User: The target is a MerR family transcriptional regulator from Burkholderiales, possibly a single domain of it. Where does this nanobody sit on it?

Target: MSTHFYTPPDVLEAQALSLEELARACRMDSHWVIERVSTGILQCDAGCDAQNLSAHTSWRFSTHTVIRARRIADLERIFDADPQLAALTADLMEEVRQLRKQIKA

Starting nanobody: EVQLQASGGGFVQPGGSLRLSCAASGATGGFNAMGWFRQAPGKEREFVSAIGLGESSTHYYADSVKGRFTISRDNSKNTVYLQMNSLRAEDTATYYCAWIEVDLDLRLYFYWGQGTQVTVSS

Folding the sequences together gives this model.
């Protein structure tokens, strides 16, 4: 009998990814994800209980974070970019995407 | 095309301070950041700091300079400064100003200024 985990519906419309699933989606190892969360480049969206900070197996990442993480991973890989530069670039790309939505609307 | 004018380099003792400035000219639309990279002899160019020029002026720092360097911009938004405090010998490098742009097709462009030398030595 498997236990099904619920994700809060108002922010996450699909089942959130685990640490290992996010790393695989980015084509990176889990250590890469842990480092980017520790430096604040990525946010852990759920399961980051302060009582058990070493229990990263309970971490969950929203769809928004997955898209951002994949962009950052691609930028680091394609351009050999510093993680902070990759984060900056991902932020700029998101600003452009939001403007494009407003223009088309 | 964007043109970048960097200044403020020089010779300084360890623990000292320098302030770099970079002015951009040339009309550009789009979503932009300005920043600083550096290259020491025999090493690859590395990211130092950048600031977004949009509505939210988010600051970015390489781990090696956090807490010692501060990036800022003036009200014109086309001039940025890098205040470098607590300088160390390993900060010795040619510092390059960069204009970083993402166009409406999400293409990434880098524009580089001339380097300015920073030398930290006792």
């Amino acid at each position: 009998m498997s236990t099904h985990f619920y994700t809060p519906p108002d922010v996450l419309e699909a089942q959130a990814l685990s640490l290992e699933e996010l790393a695989r989606a980015c084509r990176m190892d889990s250590h890469w994800v842990i480092e980017r969360v520790s430096t604040g480049i990525l946010q852990c969206d759920a399961g980051c209980d302060a009582q058990n900070l070493s229990a990263h197996t309970s971490w969950r990442f929203s769809t928004h974070t997955v898209i951002r993480a994949r962009r950052i991973a691609d930028l680091e890989r394609i351009f050999d970019a510093d993680p902070q530069l990759a984060a900056l670039t991902a932020d700029l790309m998101e600003e452009v995407r939001q403007l494009r939505k407003q223009i088309k609307a | 095309e964007v043109q970048l004018q960097a200044s403020g380099g020089g010779f300084v003792q360890p623990g000292g301070s320098l302030r770099l400035s970079c002015a951009a000219s040339g009309a550009t639309g789009g979503f932009n950041a300005m920043g600083w990279f550096r290259q020491a002899p025999g090493k690859e160019r590395e990211f130092v700091s950048a600031i977004g020029l949009g509505e939210s002026s988010t600051h970015y720092y390489a781990d090696s300079v956090k807490g010692r360097f501060t990036i800022s911009r003036d009200n014109s938004k086309n001039t940025v400064y890098l205040q470098m405090n607590s300088l160390r010998a390993e900060d010795t490098a040619t510092y390059y100003c960069a204009w970083i742009e993402v166009d409406l097709d999400l293409r990434l462009y880098f524009y580089w200024g001339q380097g300015t030398q920073v030398t930290v030595s006792s």

Advisor: It covers a largely hydrophobic, helical surface including target L85, L88, L92, M93 and V96, using both framework residues and CDR loops. All structures and binding outcomes here are computed predictions, not measurements. Numbering is sequential along each chain, with no antibody scheme.

User: Taking the best design so far as the baseline, what does E101Q/L108P in the binder do?

Advisor: In CDR3, E101 has no steady contact, while L108 touches target F79 and T89. The mutant is predicted to bind more tightly and becomes the baseline. P108 meets target L75, F79 and M93, and binder I100 gains target L85, T89 and L92. Proline may shape the loop favorably, though neither replacement is tested alone.

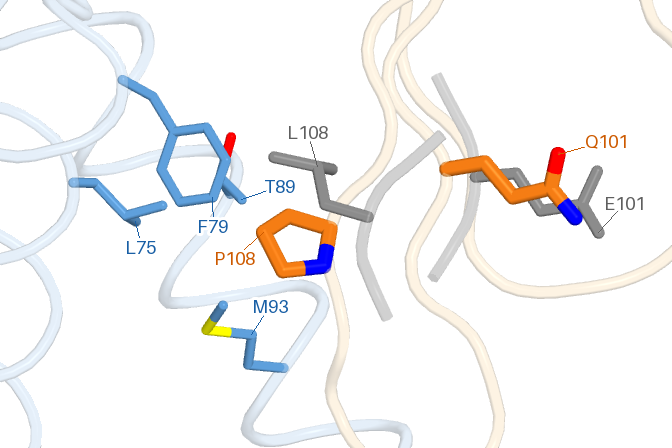
L108P/E101Q near target L75, F79, T89 and M93, with old side chains gray, new ones orange and target residues blue. Dashes in these pictures mark polar contacts in a single prediction; the text goes by what most predictions agree on, which may be fewer bonds.

User: What about I51V/V102S?

Advisor: I51 in CDR2 makes no steady contact; V102 in CDR3 rests against target L92, M93 and V96. The modelled interaction gets far weaker, with no reliable pose. A polar serine probably suits that greasy patch poorly, although I51V may contribute.

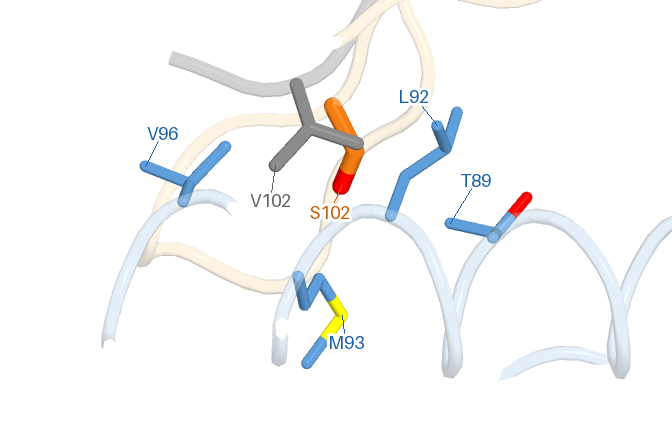
V102S beside target T89, L92, M93 and V96.

User: And T58Y/D103V/L106Y?

Advisor: T58 in CDR2 lacks steady contact. In CDR3, D103 grazes target V96, and L106 touches target M93, V96 and R97. Predicted binding is much weaker, and no dependable pose remains to show which replacement is responsible.

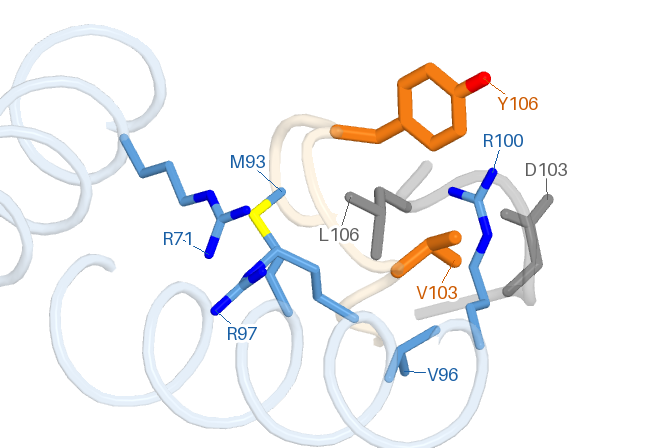
L106Y/D103V overlaid on the baseline pose, near target M93, V96, R97 and R100.

User: What does G54S do?

Advisor: G54 in CDR2 has no consistent target partner. The modelled interaction gets stronger, and S54 is kept. Serine has no steady partner either, but binder L53 gains target L92 and E95, and binder L104 reaches target R100. The effect seems indirect, perhaps through reduced loop flexibility.

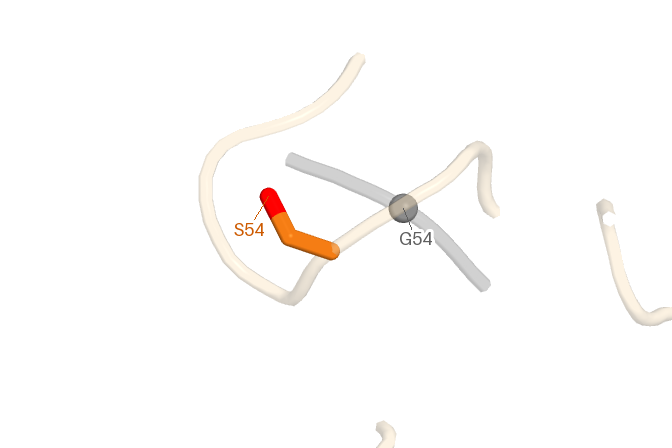
G54S, with no target residue close enough to draw.

User: How about F110I?

Advisor: F110 in CDR3 lies against target F79, L85 and T89. Predicted binding is about the same, so the baseline stays. Isoleucine retains target F79 and L85, suggesting the ring is dispensable.

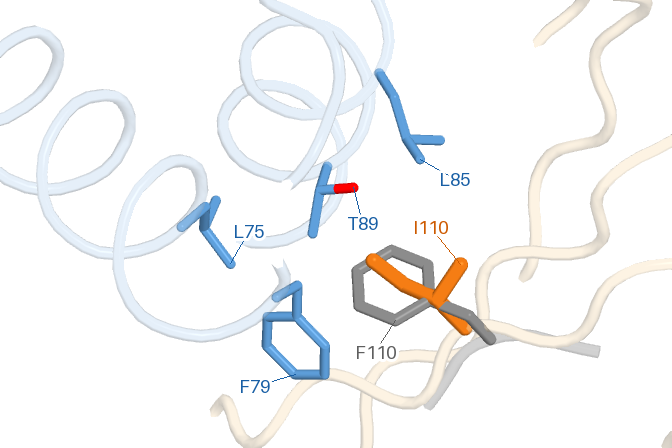
F110I near target L75, F79, L85 and T89.

User: And N32V/I100E/L104E?

Advisor: N32 in CDR1 brushes target L92. In CDR3, I100 touches target L85 and T89, while L104 contacts target R100, with a backbone hydrogen bond. This mutant is predicted to bind far more weakly and cannot be placed reliably. Burying E100's charge among target leucines is one plausible cause.

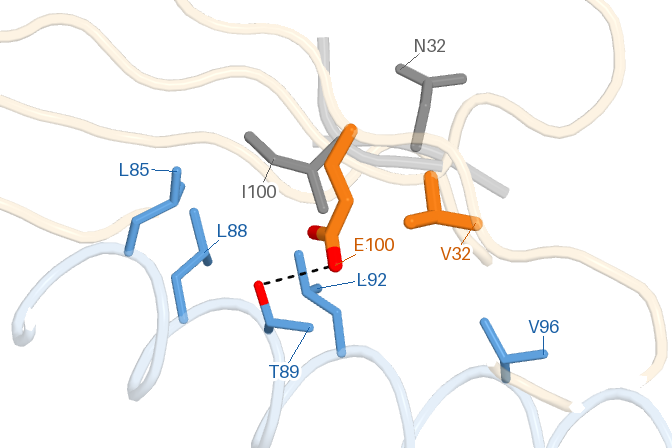
I100E/N32V near target L85, L88, T89 and L92.

User: What happens with F31R/D103N?

Advisor: F31 in CDR1 covers target V96 and L99; D103 skims target V96. The modelled interaction gets weaker. R31 keeps only target V96, N103 still skims it, and binder L53 and L104 lose packing. Those losses may explain the decline.

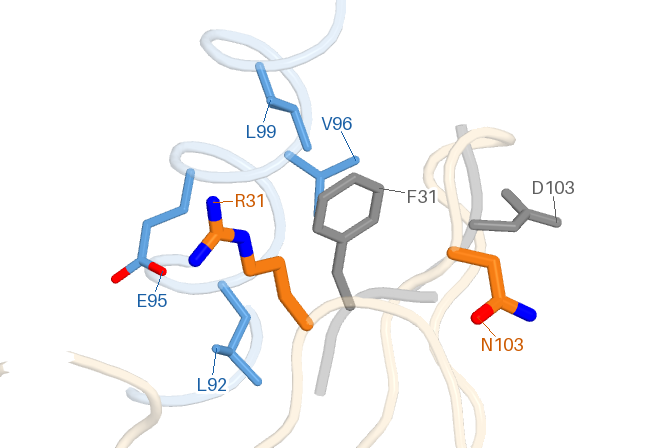
F31R/D103N near target L92, E95, V96 and L99.

User: And F31A?

Advisor: This removes the same ring from target V96 and L99. The mutant is predicted to bind more tightly and is carried forward. A31 meets target L92 and E95, binder A33 gains target L92, and framework F47 gains a backbone hydrogen bond to target D82. A small side chain may let CDR1 settle closer.

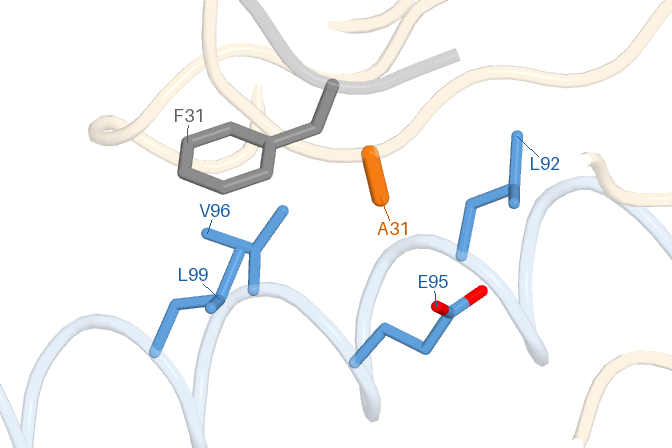
F31A beside target L92, E95, V96 and L99.

User: What about N32S/G52P/F110I?

Advisor: N32 grazes target L92, G52 in CDR2 grazes target L88, and F110 touches target F79 and L85. Predicted binding hardly changes, and the baseline stands. S32 and P52 remain marginal contacts, while I110 has no steady partner, so packing there seems to matter little.

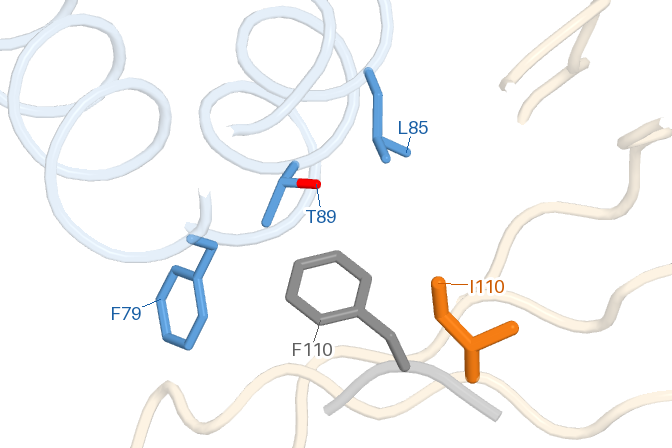
F110I near target F79, L85 and T89.

User: And G52P/L106Y/F110I?

Advisor: G52 and F110 start as just described, and L106 touches target M93 and V96. The modelled interaction gets stronger, so all three enter the baseline. Y106 spans target M93, V96, R97 and R100, while P52 and I110 contact little. Tyrosine probably helps, since its ring can lie along arginines, though it is never tested alone. Its earlier setback may reflect the accompanying replacements.

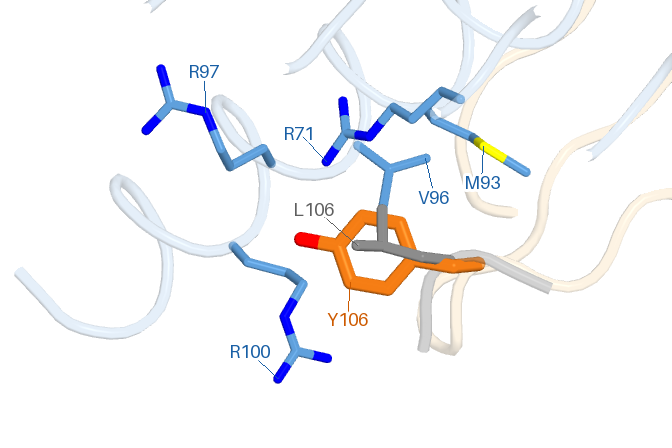
L106Y near target R71, M93, V96, R97 and R100.

User: What does I100P do?

Advisor: I100 now rests on target L88. Predicted binding becomes far weaker, without a trustworthy pose. Proline restricts the backbone and removes its amide hydrogen, which may distort the base of CDR3.

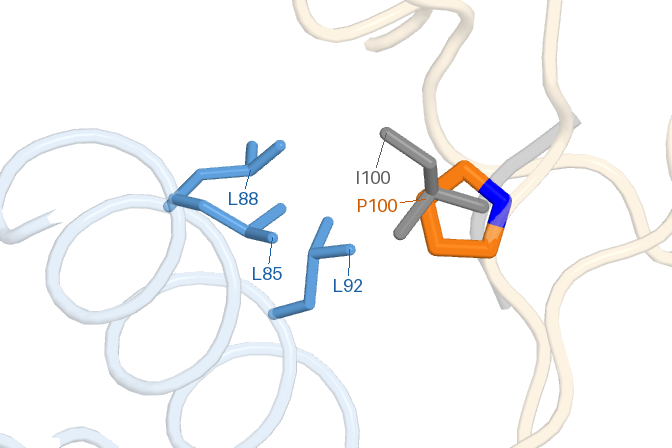
I100P overlaid on the baseline pose, near target L85, L88 and L92.

User: How about A31I/V102Y/D103F?

Advisor: A31 touches target L92 and E95, V102 sits against target L92, M93 and V96, and D103 brushes that valine. The mutant is predicted to bind much more weakly, and its placement is uncertain. Three larger side chains may crowd the target helix.

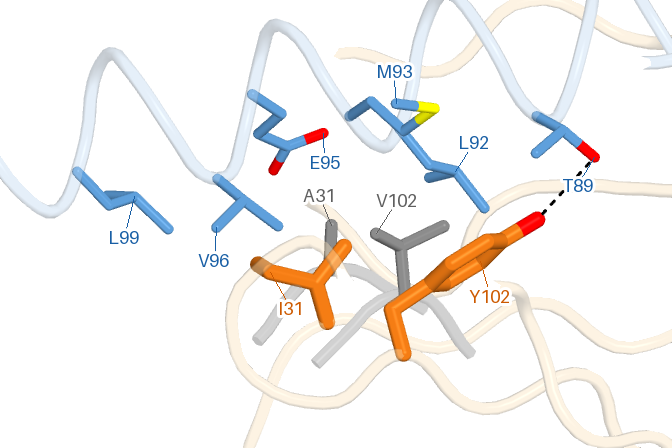
A31I/V102Y near target L92, M93, E95 and V96.

User: And S54E?

Advisor: In this baseline, S54 hydrogen-bonds to target E95. The modelled interaction is essentially unchanged, so serine stays. E54 lies against target E95 despite their like charges; solvent exposure may soften the repulsion.

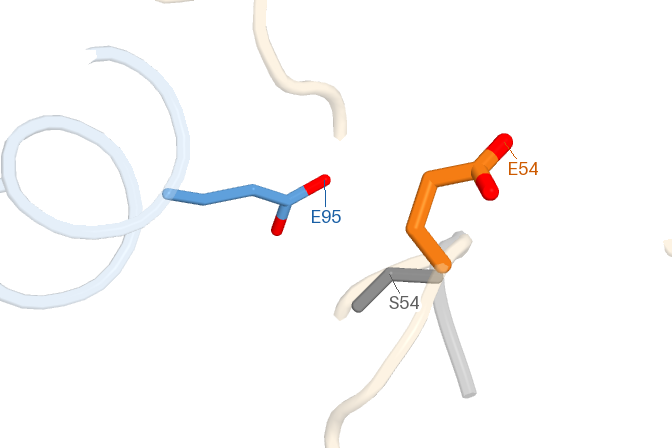
S54E beside target E95.

User: What happens with A50L/L104F/Y106H?

Advisor: A50 in CDR2 grazes target L88, L104 has a backbone hydrogen bond to target R100, and Y106 covers target M93, V96, R97 and R100. Predicted binding weakens sharply. L50 meets target L85 and L88, F104 meets target R100 and I103, and H106 loses target R100 but hydrogen-bonds to target R97's backbone. Binder F47, S54 and Y60 lose contacts, perhaps because L50 disturbs the framework's fit.

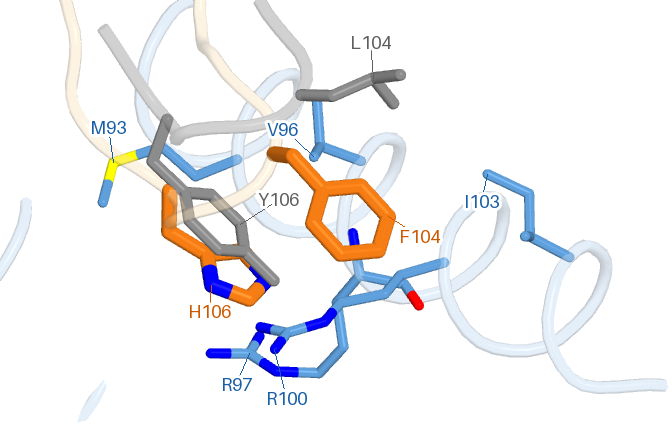
Y106H/L104F near target M93, V96, R97, R100 and I103.

User: And V102F?

Advisor: V102 nestles among target L92, M93 and V96. The modelled interaction gets far weaker. F102 trades target V96 for T89, while binder I100 loses target L88 and binder P108 loses target F79. The ring probably displaces CDR3, outweighing a new salt bridge from binder D105 to target R100.

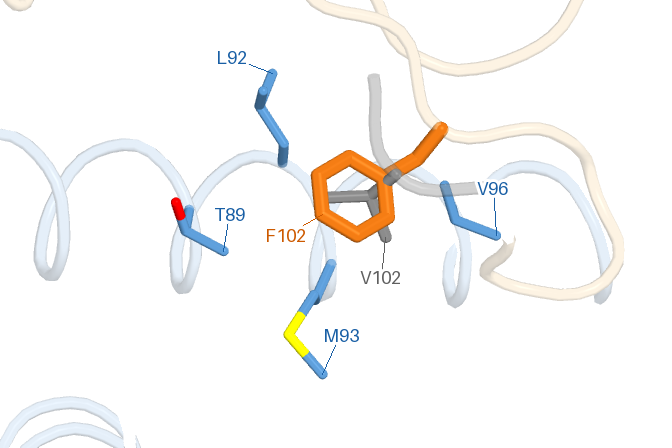
V102F beside target T89, L92, M93 and V96.

User: What about A31W/V102W/Y106E?

Advisor: A31 and V102 share target L92, and Y106 stretches from target M93 to R100. Far weaker binding is predicted, with no convincing pose. Given V102F, crowding by W102 is a likely contributor.

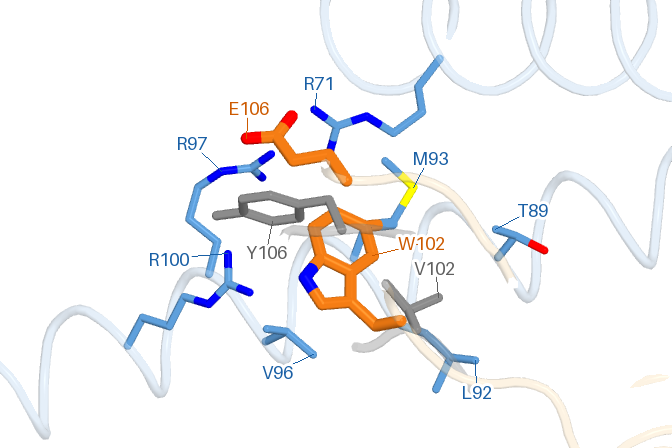
Y106E/V102W near target L92, M93, V96, R97 and R100.

User: And A31Y/L104F/Y106E?

Advisor: A31 contacts target L92 and E95, L104 bonds to target R100, and Y106 covers target M93, V96, R97 and R100. The mutant is predicted to bind more weakly. Y31 touches target E95, V96 and L99, F104 touches target R100 and I103, and E106 forms salt bridges with target R71, R97 and R100. These may not repay the lost tyrosine packing, though Y31 or F104 could also cost something.

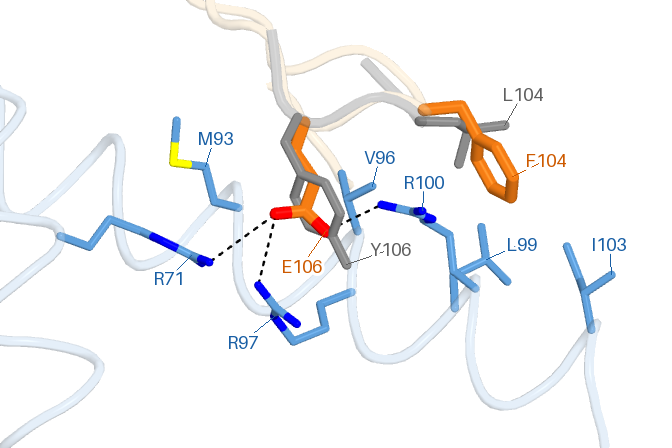
Y106E/L104F near target R71, R97, R100 and I103.

User: What does D105G do?

Advisor: D105 in CDR3 only skims target R100. Predicted binding holds level, leaving the baseline in place. Glycine makes no steady contact, suggesting this side chain contributes little.

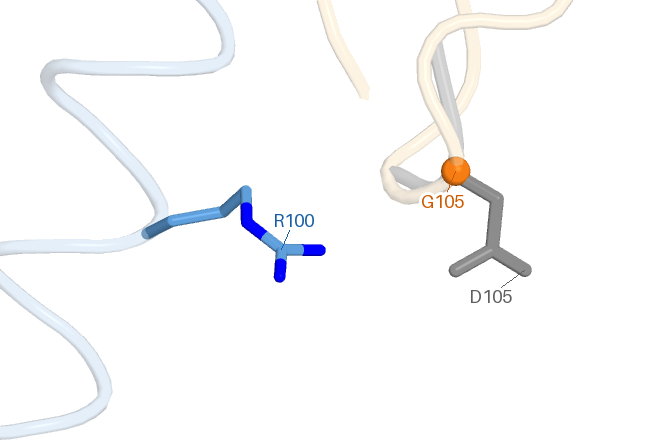
D105G beside target R100.

User: How about A31V/A50W/L104K?

Advisor: A31 touches target L92 and E95, A50 brushes target L88, and L104 has its backbone bond to target R100. The modelled interaction gets much weaker, and the pose shifts. V31 meets target V96, W50 meets target L88, and K104 only grazes target R100. Binder A33 and F47 lose packing. Tryptophan may wedge the surfaces apart, and lysine may repel the arginine.

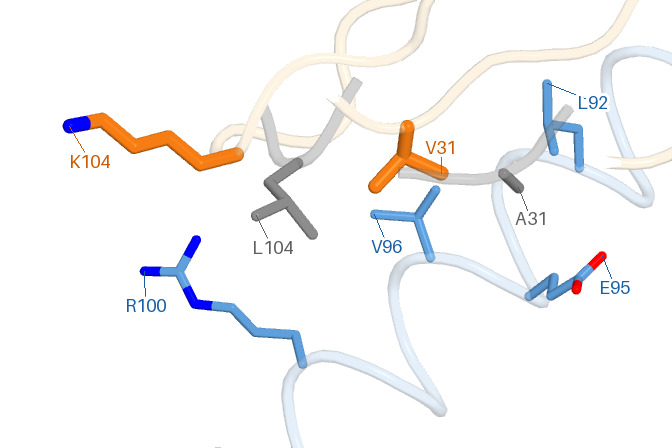
A31V/L104K near target L92, E95, V96 and R100.

User: Which design is best overall?

Advisor: The one carrying F31A/G52P/G54S/E101Q/L106Y/L108P/F110I. It is predicted to bind far more tightly than the start, with a confidently modelled interface.

Final nanobody: EVQLQASGGGFVQPGGSLRLSCAASGATGGANAMGWFRQAPGKEREFVSAIPLSESSTHYYADSVKGRFTISRDNSKNTVYLQMNSLRAEDTATYYCAWIQVDLDYRPYIYWGQGTQVTVSS

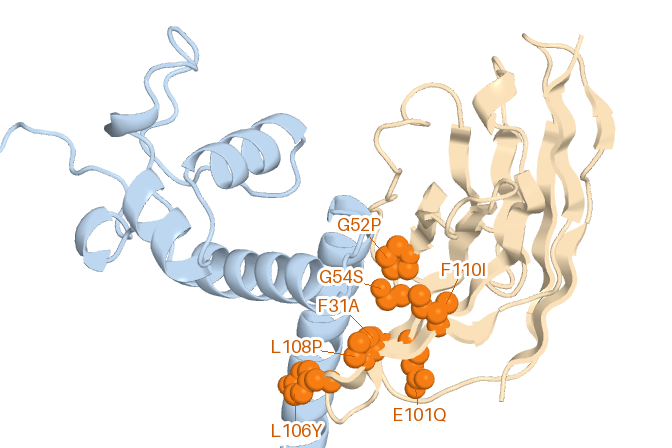
The final complex, with the target pale blue, the binder pale orange and changed side chains as orange spheres.

User: What does this target want from a binder?

Advisor: The predictions favor a close hydrophobic fit. In CDR3, that means compact V102 against target L92, M93 and V96, aliphatic I100 on target L88, and a backbone hydrogen bond from L104 to target R100. Aromatic Y106 along target R97 and R100 and P108 on target F79 also appear favorable, though both arrive with other replacements.

Elsewhere, they favor alanine at binder position 31 and serine over glycine at 54. Framework aromatics F37, F47 and Y60, never varied, cover the area around target L85 and L88, with Y60 hydrogen-bonding to target D91. Binder positions 105 and 110 tolerate the changes tried.

The predictions most clearly disfavor a ring at binder position 102 and proline at 100. Combined replacements also caution against serine at 102, charge at 100, and bulk at 31 or 50.